Researcher: The target is an HMA domain-containing protein from Pseudomonadota, possibly just one domain of it: MSAATVHTFQVEGMTCQHCVKAVTEAVKAVDASAEVKVQLSSGVVQVTSAQSDDALIIAIAEAGYGAGLA

The starting antibody Fv, numbered sequentially along each chain, is: VH: QVQLVQSGAEVKKPGASVKVSCKASGYTFTLFPIHWVRQAPGQGLEWMGRIRPSNGDTKYAPRLQDRVTMTRDTSTSTVYMELSSLRSEDTAVYYCARISFSRRWAILSLAYWGQGTTVTVSS VL: DVVMTQSPLSLPVTLGQPASISCKSSQSVLRGNDTNELNWFQQRPGQSPRRLIYKASTRASGVPDRFSGSGSGTDFTLKISRVEAEDVGVYYCMQSLQYPLTFGQGTRLEIK

Backbone model:
């Protein structure tokens, strides 16, 4: 477990504020202490977490969205 | 090399429980969900659920959610699937499987499969 | 649940001839803007499933180029350009967009 870092992801399929909540909840299911910042217009999501990029990307994908490194 | 190695065949009576193990190697165990899929004799494939090894979070198929429990032991890189209140229709080969992953774009495709565990439920 | 429907369910083929298997989903399996979460598996007699195709058209490592996948949205096709004896088995499509993950009924390919 390493110190929390800021992760920046490109997320596709977010079309509304409900989607923002869904992505945030997906990330917090992996790391409840994560901070999540979503730029809906660009699809950019910033996550502050000690979890790996891989774990966070998979969580967002399980919520139904496209997800990868920005 | 990613490998998923499952426990041996089981014969059970109706009403009993079975617990099948799946030991993972060749990758970082806690990063990737492990799925369970079963196949009754001569039948198709049925997804049972998945477990996230990092925190034990589970998703189960609605048809099975009242009888299936998935757990993991991170110290041995092993996941377990337990099915309770067994019936004859639970006779099947049970597979564990892991998703594929690309850091550029995640997909949930089941790329790696265990060898299968035959569970026979008979009176 | 996303229902996956395969046709045909039984496919006798002459050795060396092409084979084609259809898979239709009850709703789109497109993730985000561009990724079809549609997978094809081969299960030879007595073996575990083997992934052939993912993302509708991407061949998995080690899969011969006679296998190809196509389609988008809800309609997908697996093709084998020239069937070989080792291709005998059951083929399944699976959507991996959302839980529960769901499979087609399977298509049994046999050499006639």
């Amino acid at each position: 477990m390493s110190a929390a870092t800021v992760h920046t992801f490109q997320v596709e399929g977010m079309t509304c504020q409900h989607c923002v909540k869904a992505v945030t909840e997906a990330v917090k299911a992996v790391d409840a202490s994560a901070e999540v910042k979503v730029q809906l217009s660009s699809g950019v999501v910033q996550v502050t977490s000690a979890q790996s990029d891989d774990a966070l990307i998979i969580a967002i994908a399980e919520a139904g969205y496209g997800a990868g490194l920005a | 090399q990613v490998q998923l190695v499952q426990s041996g065949a089981e014969v059970k009576k109706p009403g009993a429980s079975v617990k099948v193990s799946c030991k993972a190697s060749g990758y970082t165990f806690t990063l990737f969900p492990i799925h369970w899929v079963r196949q009754a004799p001569g039948q198709g494939l049925e997804w049972m659920g998945r477990i996230r090894p990092s925190n034990g979070d589970t998703k189960y198929a609605p048809r099975l959610q009242d009888r299936v429990t998935m757990t993991r032991d991170t110290s041995t890189s092993t996941v377990y699937m337990e099915l309770s209140s067994l019936r004859s229709e639970d006779t099947a080969v049970y597979y564990c499987a892991r998703i594929s992953f690309s850091r550029r774009w995640a997909i949930l495709s089941l790329a790696y499969w265990g060898q299968g565990t035959t569970v026979t439920v008979s009176s | 649940d996303v229902v996956m429907t395969q046709s045909p369910l039984s496919l006798p083929v002459t050795l060396g001839q092409p084979a084609s298997i259809s898979c239709k989903s009850s709703q789109s399996v497109l993730r985000g803007n561009d990724t079809n979460e549609l997978n094809w598996f081969q299960q030879r007699p007595g073996q575990s499933p083997r992934r052939l195709i993912y993302k509708a058209s991407t061949r998995a490592s080690g899969v011969p180029d006679r296998f190809s996948g196509s389609g988008s949205g809800t309609d997908f096709t697996l093709k084998i350009s020239r069937v070989e004896a080792e291709d005998v088995g059951v083929y399944y499509c699976m959507q991996s967009l959302q839980y529960p993950l769901t499979f087609g009924q399977g298509t049994r390919l046999e050499i006639k």

How does it sit?

Modeller: Nothing here comes from an assay; all structures and binding effects are predictions. Target E62, on a helix, forms salt bridges with heavy-chain R50 and R52, hydrogen-bonds to light-chain Y99 and, with target A61, supports heavy-chain L108. Heavy-chain F32, P33, I99 and F101 gather around target I58. Heavy-chain W105 and A106 lie along the target strand at A67, while light-chain R31 hydrogen-bonds to the backbone of target A61.

Researcher: Taking that as the reference, does heavy-chain R50H+L108Y strengthen or weaken the complex?

Modeller: It is predicted to weaken it greatly. The mutant has no reliable pose. Histidine probably cannot replace arginine's salt bridge to target E62, and tyrosine may crowd target A61 and E62, but either mutation could be responsible.

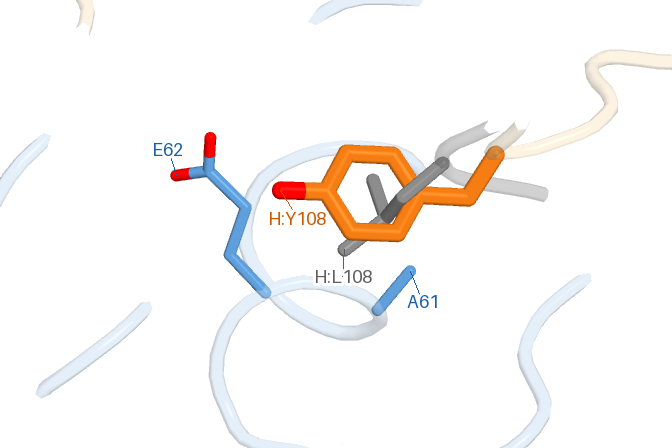
Heavy-chain L108Y overlaid on the earlier pose, with the old side chain gray, the new one orange and target A61 and E62 blue. Only one of the repeated predictions is pictured each time, with dashes for its possible hydrogen bonds; the description keeps to bonds found in a majority of the models.

Researcher: What does light-chain G32N do to affinity?

Modeller: It reduces predicted affinity. Glycine only grazes the target, whereas asparagine rests on target G13. Elsewhere, heavy-chain R103 loses its salt bridge to target D53, so the added bulk may nudge the wider interface.

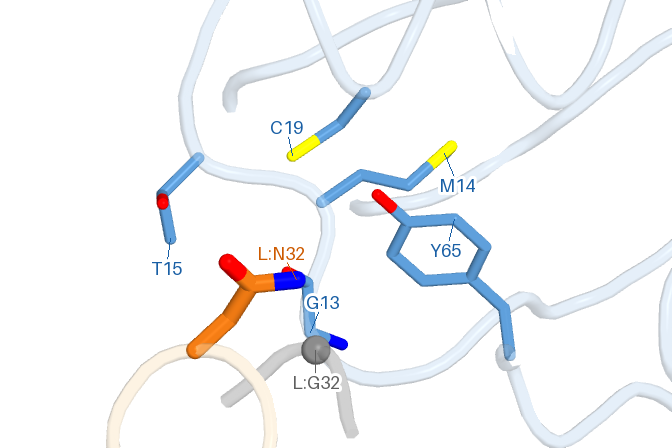
Light-chain G32N near target G13, M14, T15, C19 and Y65, with the old binder overlaid on the new pose.

Researcher: Which way does affinity move with light-chain R31T+Y99N?

Modeller: Sharply downward, in the prediction, leaving no trustworthy pose. The shorter side chains plausibly cannot reach the target's A61 backbone and E62, where arginine and tyrosine make hydrogen bonds.

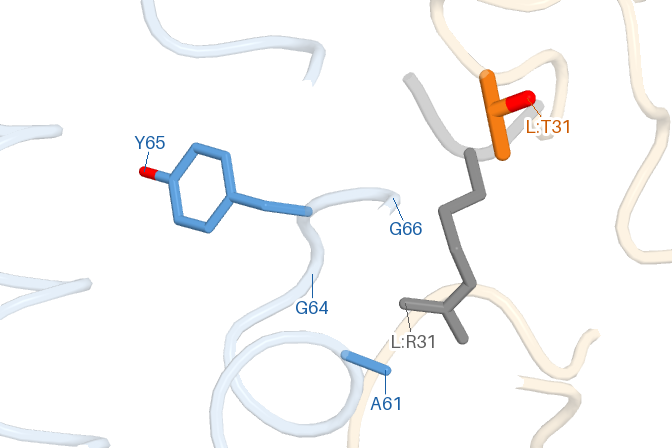
Light-chain R31T beside target A61, G64, Y65 and G66.

Researcher: How would heavy-chain R103W + light-chain D34N change the interaction?

Modeller: It would be expected to weaken it. Asparagine turns a like-charge encounter with target E12 into a hydrogen bond. However, tryptophan gives up arginine's salt bridges to target D53 and D54 without finding a steady partner, and heavy-chain A106 loses its backbone bond to target A67. The losses seem to outweigh the gain.

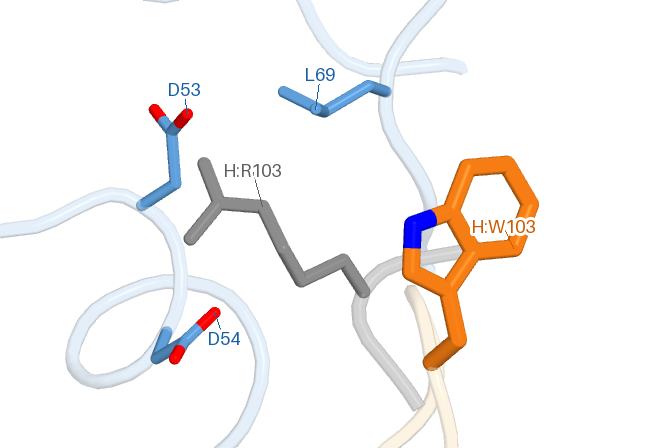
Heavy-chain R103W with target D53, D54 and L69.

Researcher: Does heavy-chain L31F + light-chain G32A strengthen or weaken the complex?

Modeller: It weakens the modelled complex. Both positions go from glancing contact to packing, phenylalanine against target S52 and D54, alanine against target G13. But light-chain R31 stops packing against target A61 and G66. As with asparagine, a side chain in place of that glycine may disturb the fit.

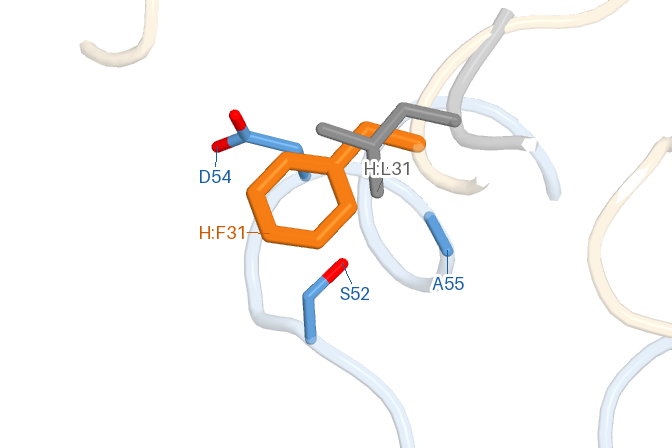
Heavy-chain L31F near target S52, D54 and A55.

Researcher: What happens to affinity with heavy-chain A106Y + light-chain D34H?

Modeller: Predicted affinity falls steeply, and the mutant cannot be placed with confidence. Alanine bonds backbone to backbone with target A67, an approach that may leave no room for a ring. Histidine removes a negative charge near target E12, but its own effect is unknown.

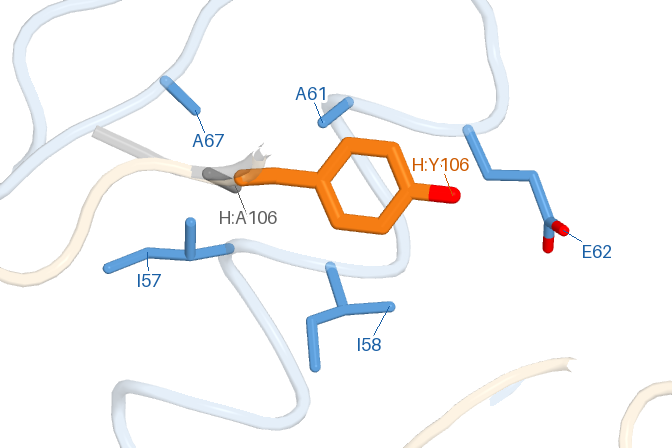
Heavy-chain A106Y among target I57, I58, A61, E62 and A67.

Researcher: Where does heavy-chain R104G+L108A take affinity?

Modeller: Far downward, by computation, with no dependable pose. The arginine only brushes the target, but glycine could loosen its loop, and alanine is probably too small to reproduce leucine's packing against target A61 and E62.

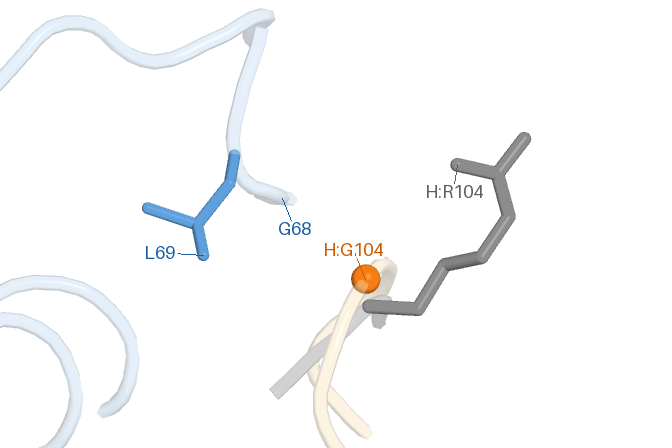
Heavy-chain R104G beside target G68 and L69.

Researcher: How would light-chain V29L+A60D change the interaction?

Modeller: It likely wouldn't, according to the prediction. Neither position holds a steady target contact before or after. The starting design remains the reference.

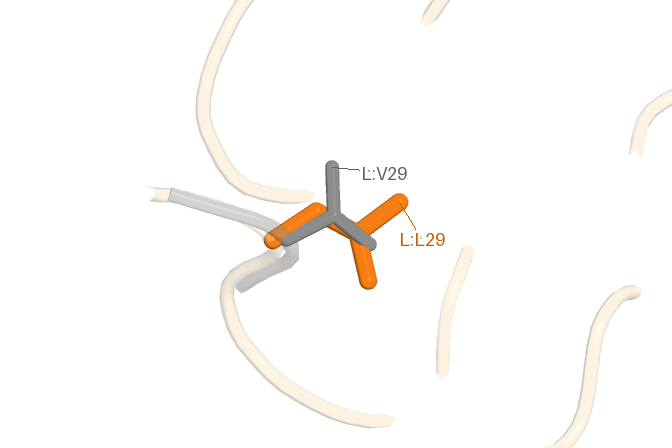
Light-chain V29L, with no target residue near enough to draw.

Researcher: Is the complex stronger or weaker with heavy-chain L108P + light-chain N33G?

Modeller: Weaker, as modelled. Proline meets target G64 rather than A61 and E62, and glycine loses asparagine's packing and backbone hydrogen bond with target E12. The pose shifts, and heavy-chain R50 and R52 lose their salt bridges to target E62. Proline restricts a backbone and glycine frees it, so either could reshape its loop.

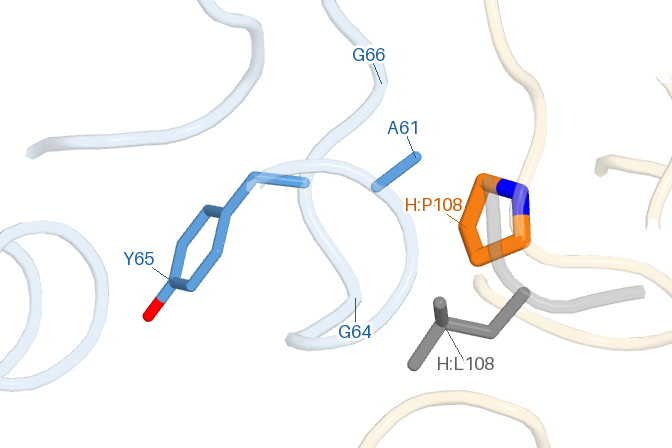
Heavy-chain L108P near target A61, G64, Y65 and G66, with the old binder overlaid on the new pose.

Researcher: What does heavy-chain R104M+L108N do to affinity?

Modeller: It greatly reduces predicted affinity, and no convincing pose emerges. Methionine replaces an arginine that hardly meets the target, while polar asparagine replaces a leucine seated on target A61 and E62. The latter looks costlier, though this pair cannot establish that.

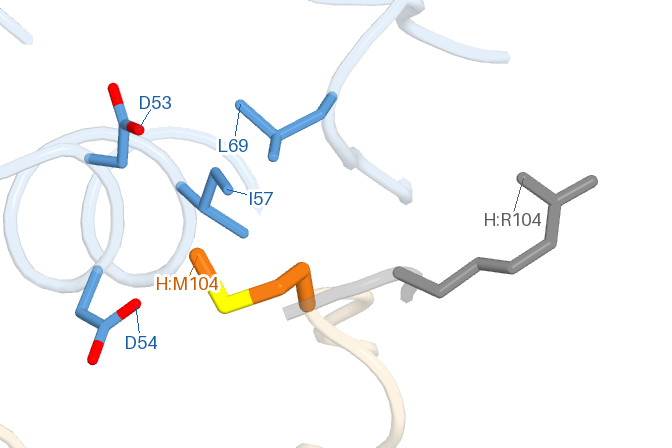
Heavy-chain R104M with target D53, D54, I57 and L69.

Researcher: Which direction does affinity move with light-chain N33Y?

Modeller: Upward, in the prediction, so this mutant becomes the reference. Tyrosine keeps the backbone hydrogen bond and packing with target E12, while heavy-chain R103 loses packing against target D54. A ring may offer the glutamate a broader surface, but the contacts alone don't explain the gain.

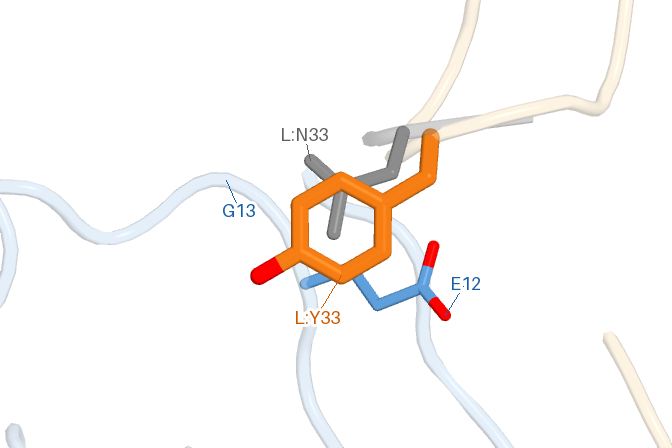
Light-chain N33Y beside target E12 and G13.

Researcher: How would light-chain R31F change the interaction?

Modeller: It would weaken it severely, the model predicts. Phenylalanine lies against target E12, G13 and Y65, but its side chain cannot donate arginine's hydrogen bond to the target A61 backbone, which may explain the loss. Target E62 also exchanges its salt bridges with heavy-chain R50 and R52 for a hydrogen bond with heavy-chain H35.

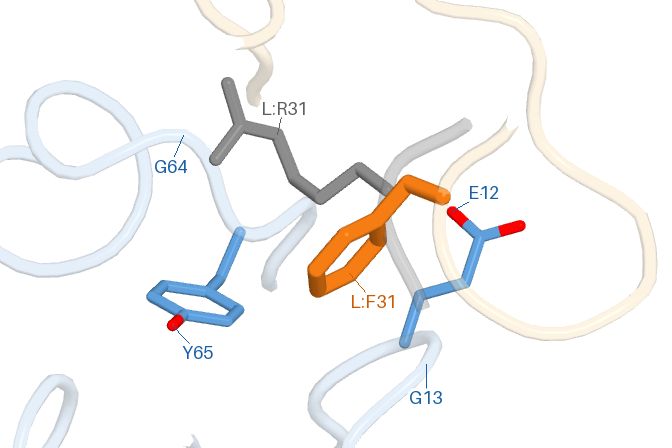
Light-chain R31F near target E12, G13, G64 and Y65, with the old binder overlaid on the new pose.

Researcher: Does heavy-chain F101Y+A106S strengthen or weaken the complex?

Modeller: It weakens the predicted complex greatly. Tyrosine retains phenylalanine's packing on target D54, I57 and I58 and adds a hydrogen bond to that aspartate. Serine, though, loses alanine's backbone bond to target A67, and heavy-chain W105 comes off target G68. Disrupted pairing along the strand is a plausible cause.

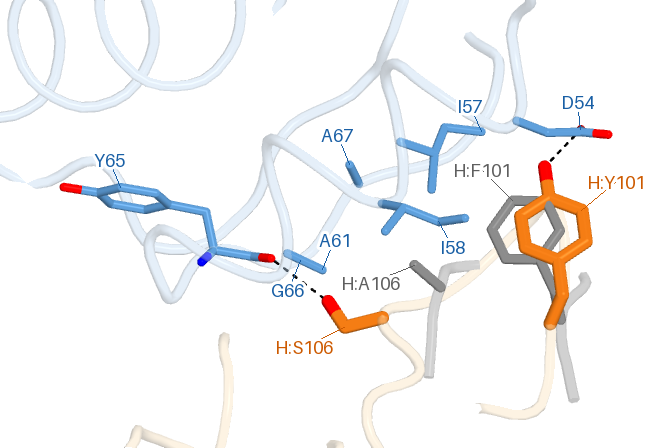
Heavy-chain F101Y+A106S with target D54, I57, I58, A61, Y65, G66 and A67.

Researcher: What does light-chain R31S+Y33H do to affinity?

Modeller: It cuts computed affinity sharply. Serine keeps none of arginine's steady contacts. Histidine touches target E12 and G66 but lacks tyrosine's backbone hydrogen bond, and heavy-chain R103 loses a backbone bond that the reference makes with target L69. The light-chain loop may help hold the neighbouring loop in place.

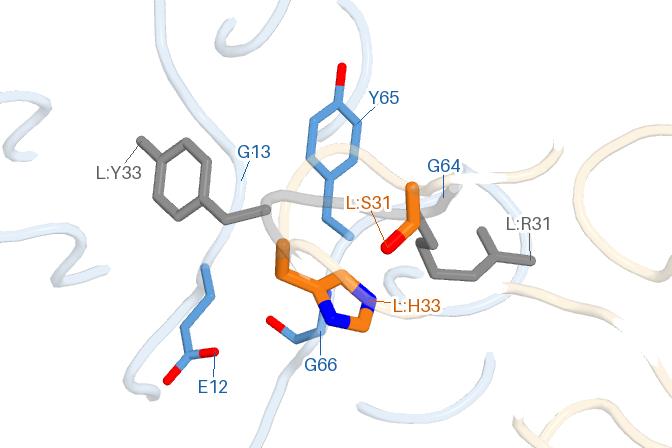
Light-chain R31S+Y33H near target E12, G13, G64, Y65 and G66, with the old binder overlaid on the new pose.

Researcher: Which way does affinity go with heavy-chain R104M + light-chain L97Y?

Modeller: Upward, as predicted, and both mutations join the reference. Methionine only skims the target strand, as arginine does, and tyrosine has no steady contact where leucine grazes target A61 and G64. Target E62 trades its heavy-chain R50 and R52 salt bridges for a bond to heavy-chain H35. That also happens with light-chain R31F, so the contacts leave this gain unexplained.

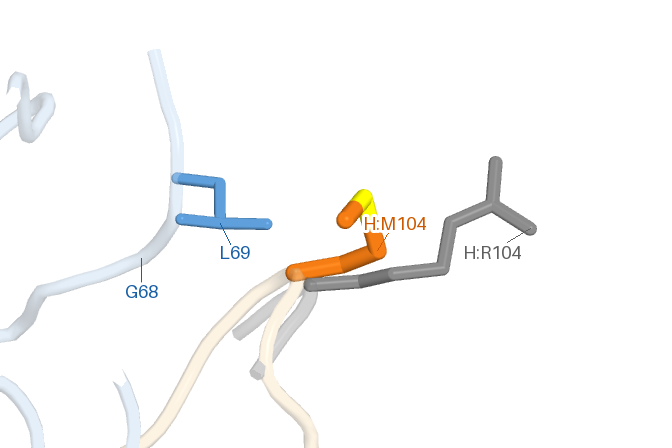
Heavy-chain R104M beside target G68 and L69.

Researcher: How would heavy-chain F101L + light-chain E37N change the interaction?

Modeller: It would be expected to strengthen it, making this the reference. Leucine keeps target D54 but releases I57 and I58, while heavy-chain M104 now settles against target D53, D54 and I57, perhaps using the vacated space. Heavy-chain R103 loses its bonds to target D54 and L69. Asparagine, like glutamate, only brushes target G64, though removing a negative charge may suit this acidic surface. Neither mutation can take sole credit.

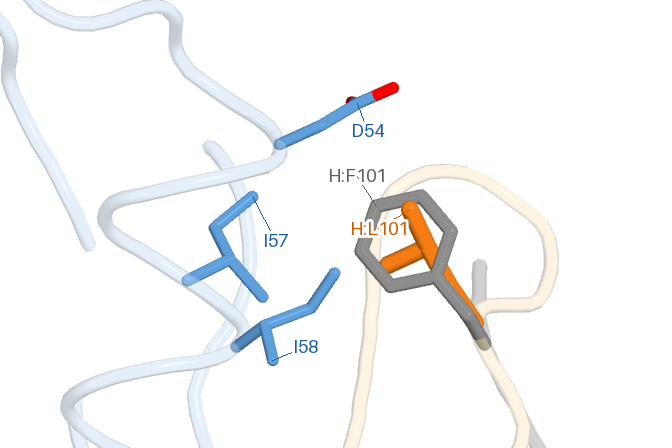
Heavy-chain F101L with target D54, I57 and I58.

Researcher: Does heavy-chain R52D+L108F strengthen or weaken the complex?

Modeller: It weakens it in the model, so the reference stays. Aspartate scarcely reaches target V30, where arginine packs, and phenylalanine keeps target E62 but loses G64. Hydrogen bonds disappear between heavy-chain N55 and target A29, heavy-chain W105 and target E12, and light-chain Y99 and target E62, suggesting a broadly disturbed fit.

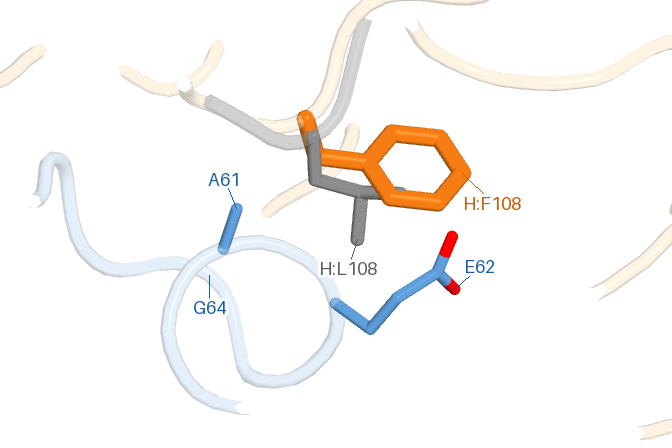
Heavy-chain L108F beside target A61, E62 and G64.

Researcher: Which design is best overall?

Modeller: The one carrying heavy-chain F101L+R104M and light-chain N33Y+E37N+L97Y. It is predicted to bind far better than the start, with a confidently modelled interface: VH: QVQLVQSGAEVKKPGASVKVSCKASGYTFTLFPIHWVRQAPGQGLEWMGRIRPSNGDTKYAPRLQDRVTMTRDTSTSTVYMELSSLRSEDTAVYYCARISLSRMWAILSLAYWGQGTTVTVSS VL: DVVMTQSPLSLPVTLGQPASISCKSSQSVLRGYDTNNLNWFQQRPGQSPRRLIYKASTRASGVPDRFSGSGSGTDFTLKISRVEAEDVGVYYCMQSYQYPLTFGQGTRLEIK

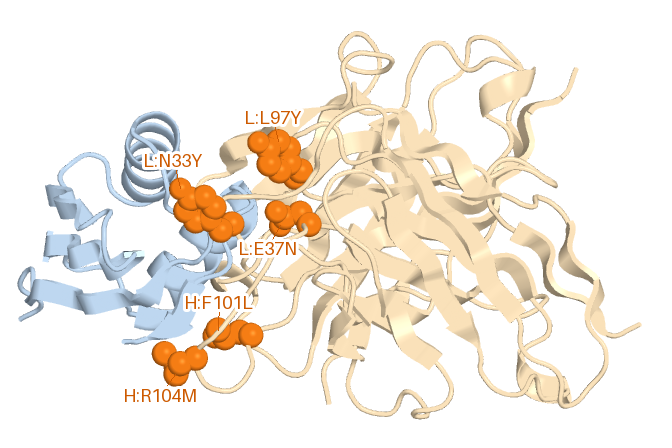
The whole final complex, with the target pale blue, the binder pale orange and side chains that differ from the start as orange spheres.

Researcher: What does this target want from a binder?

Modeller: The predictions favor surrounding target E62 with hydrogen-bond partners, heavy-chain H35 and light-chain Y99, and nonpolar packing from heavy-chain P33, I99 and L108. Salt bridges there appear dispensable. Along the target strand, they favor flexible, nonpolar heavy-chain M104, aromatic W105 and small A106, with backbone bonds to target L69 and A67. Heavy-chain F32 covers target I58.

On the target loops, they favor long, hydrogen-bonding light-chain R31 at target G64 and Y65, aromatic light-chain Y33 against target T15, and positive light-chain K55 opposite target E12.

They disfavor adding a side chain at light-chain G32, enlarging heavy-chain A106, or replacing light-chain R31 or heavy-chain L108, although the heavy-chain evidence comes only from paired mutations. Above all, they favor preserving the backbone pairing with target A67 over gaining a side-chain hydrogen bond elsewhere.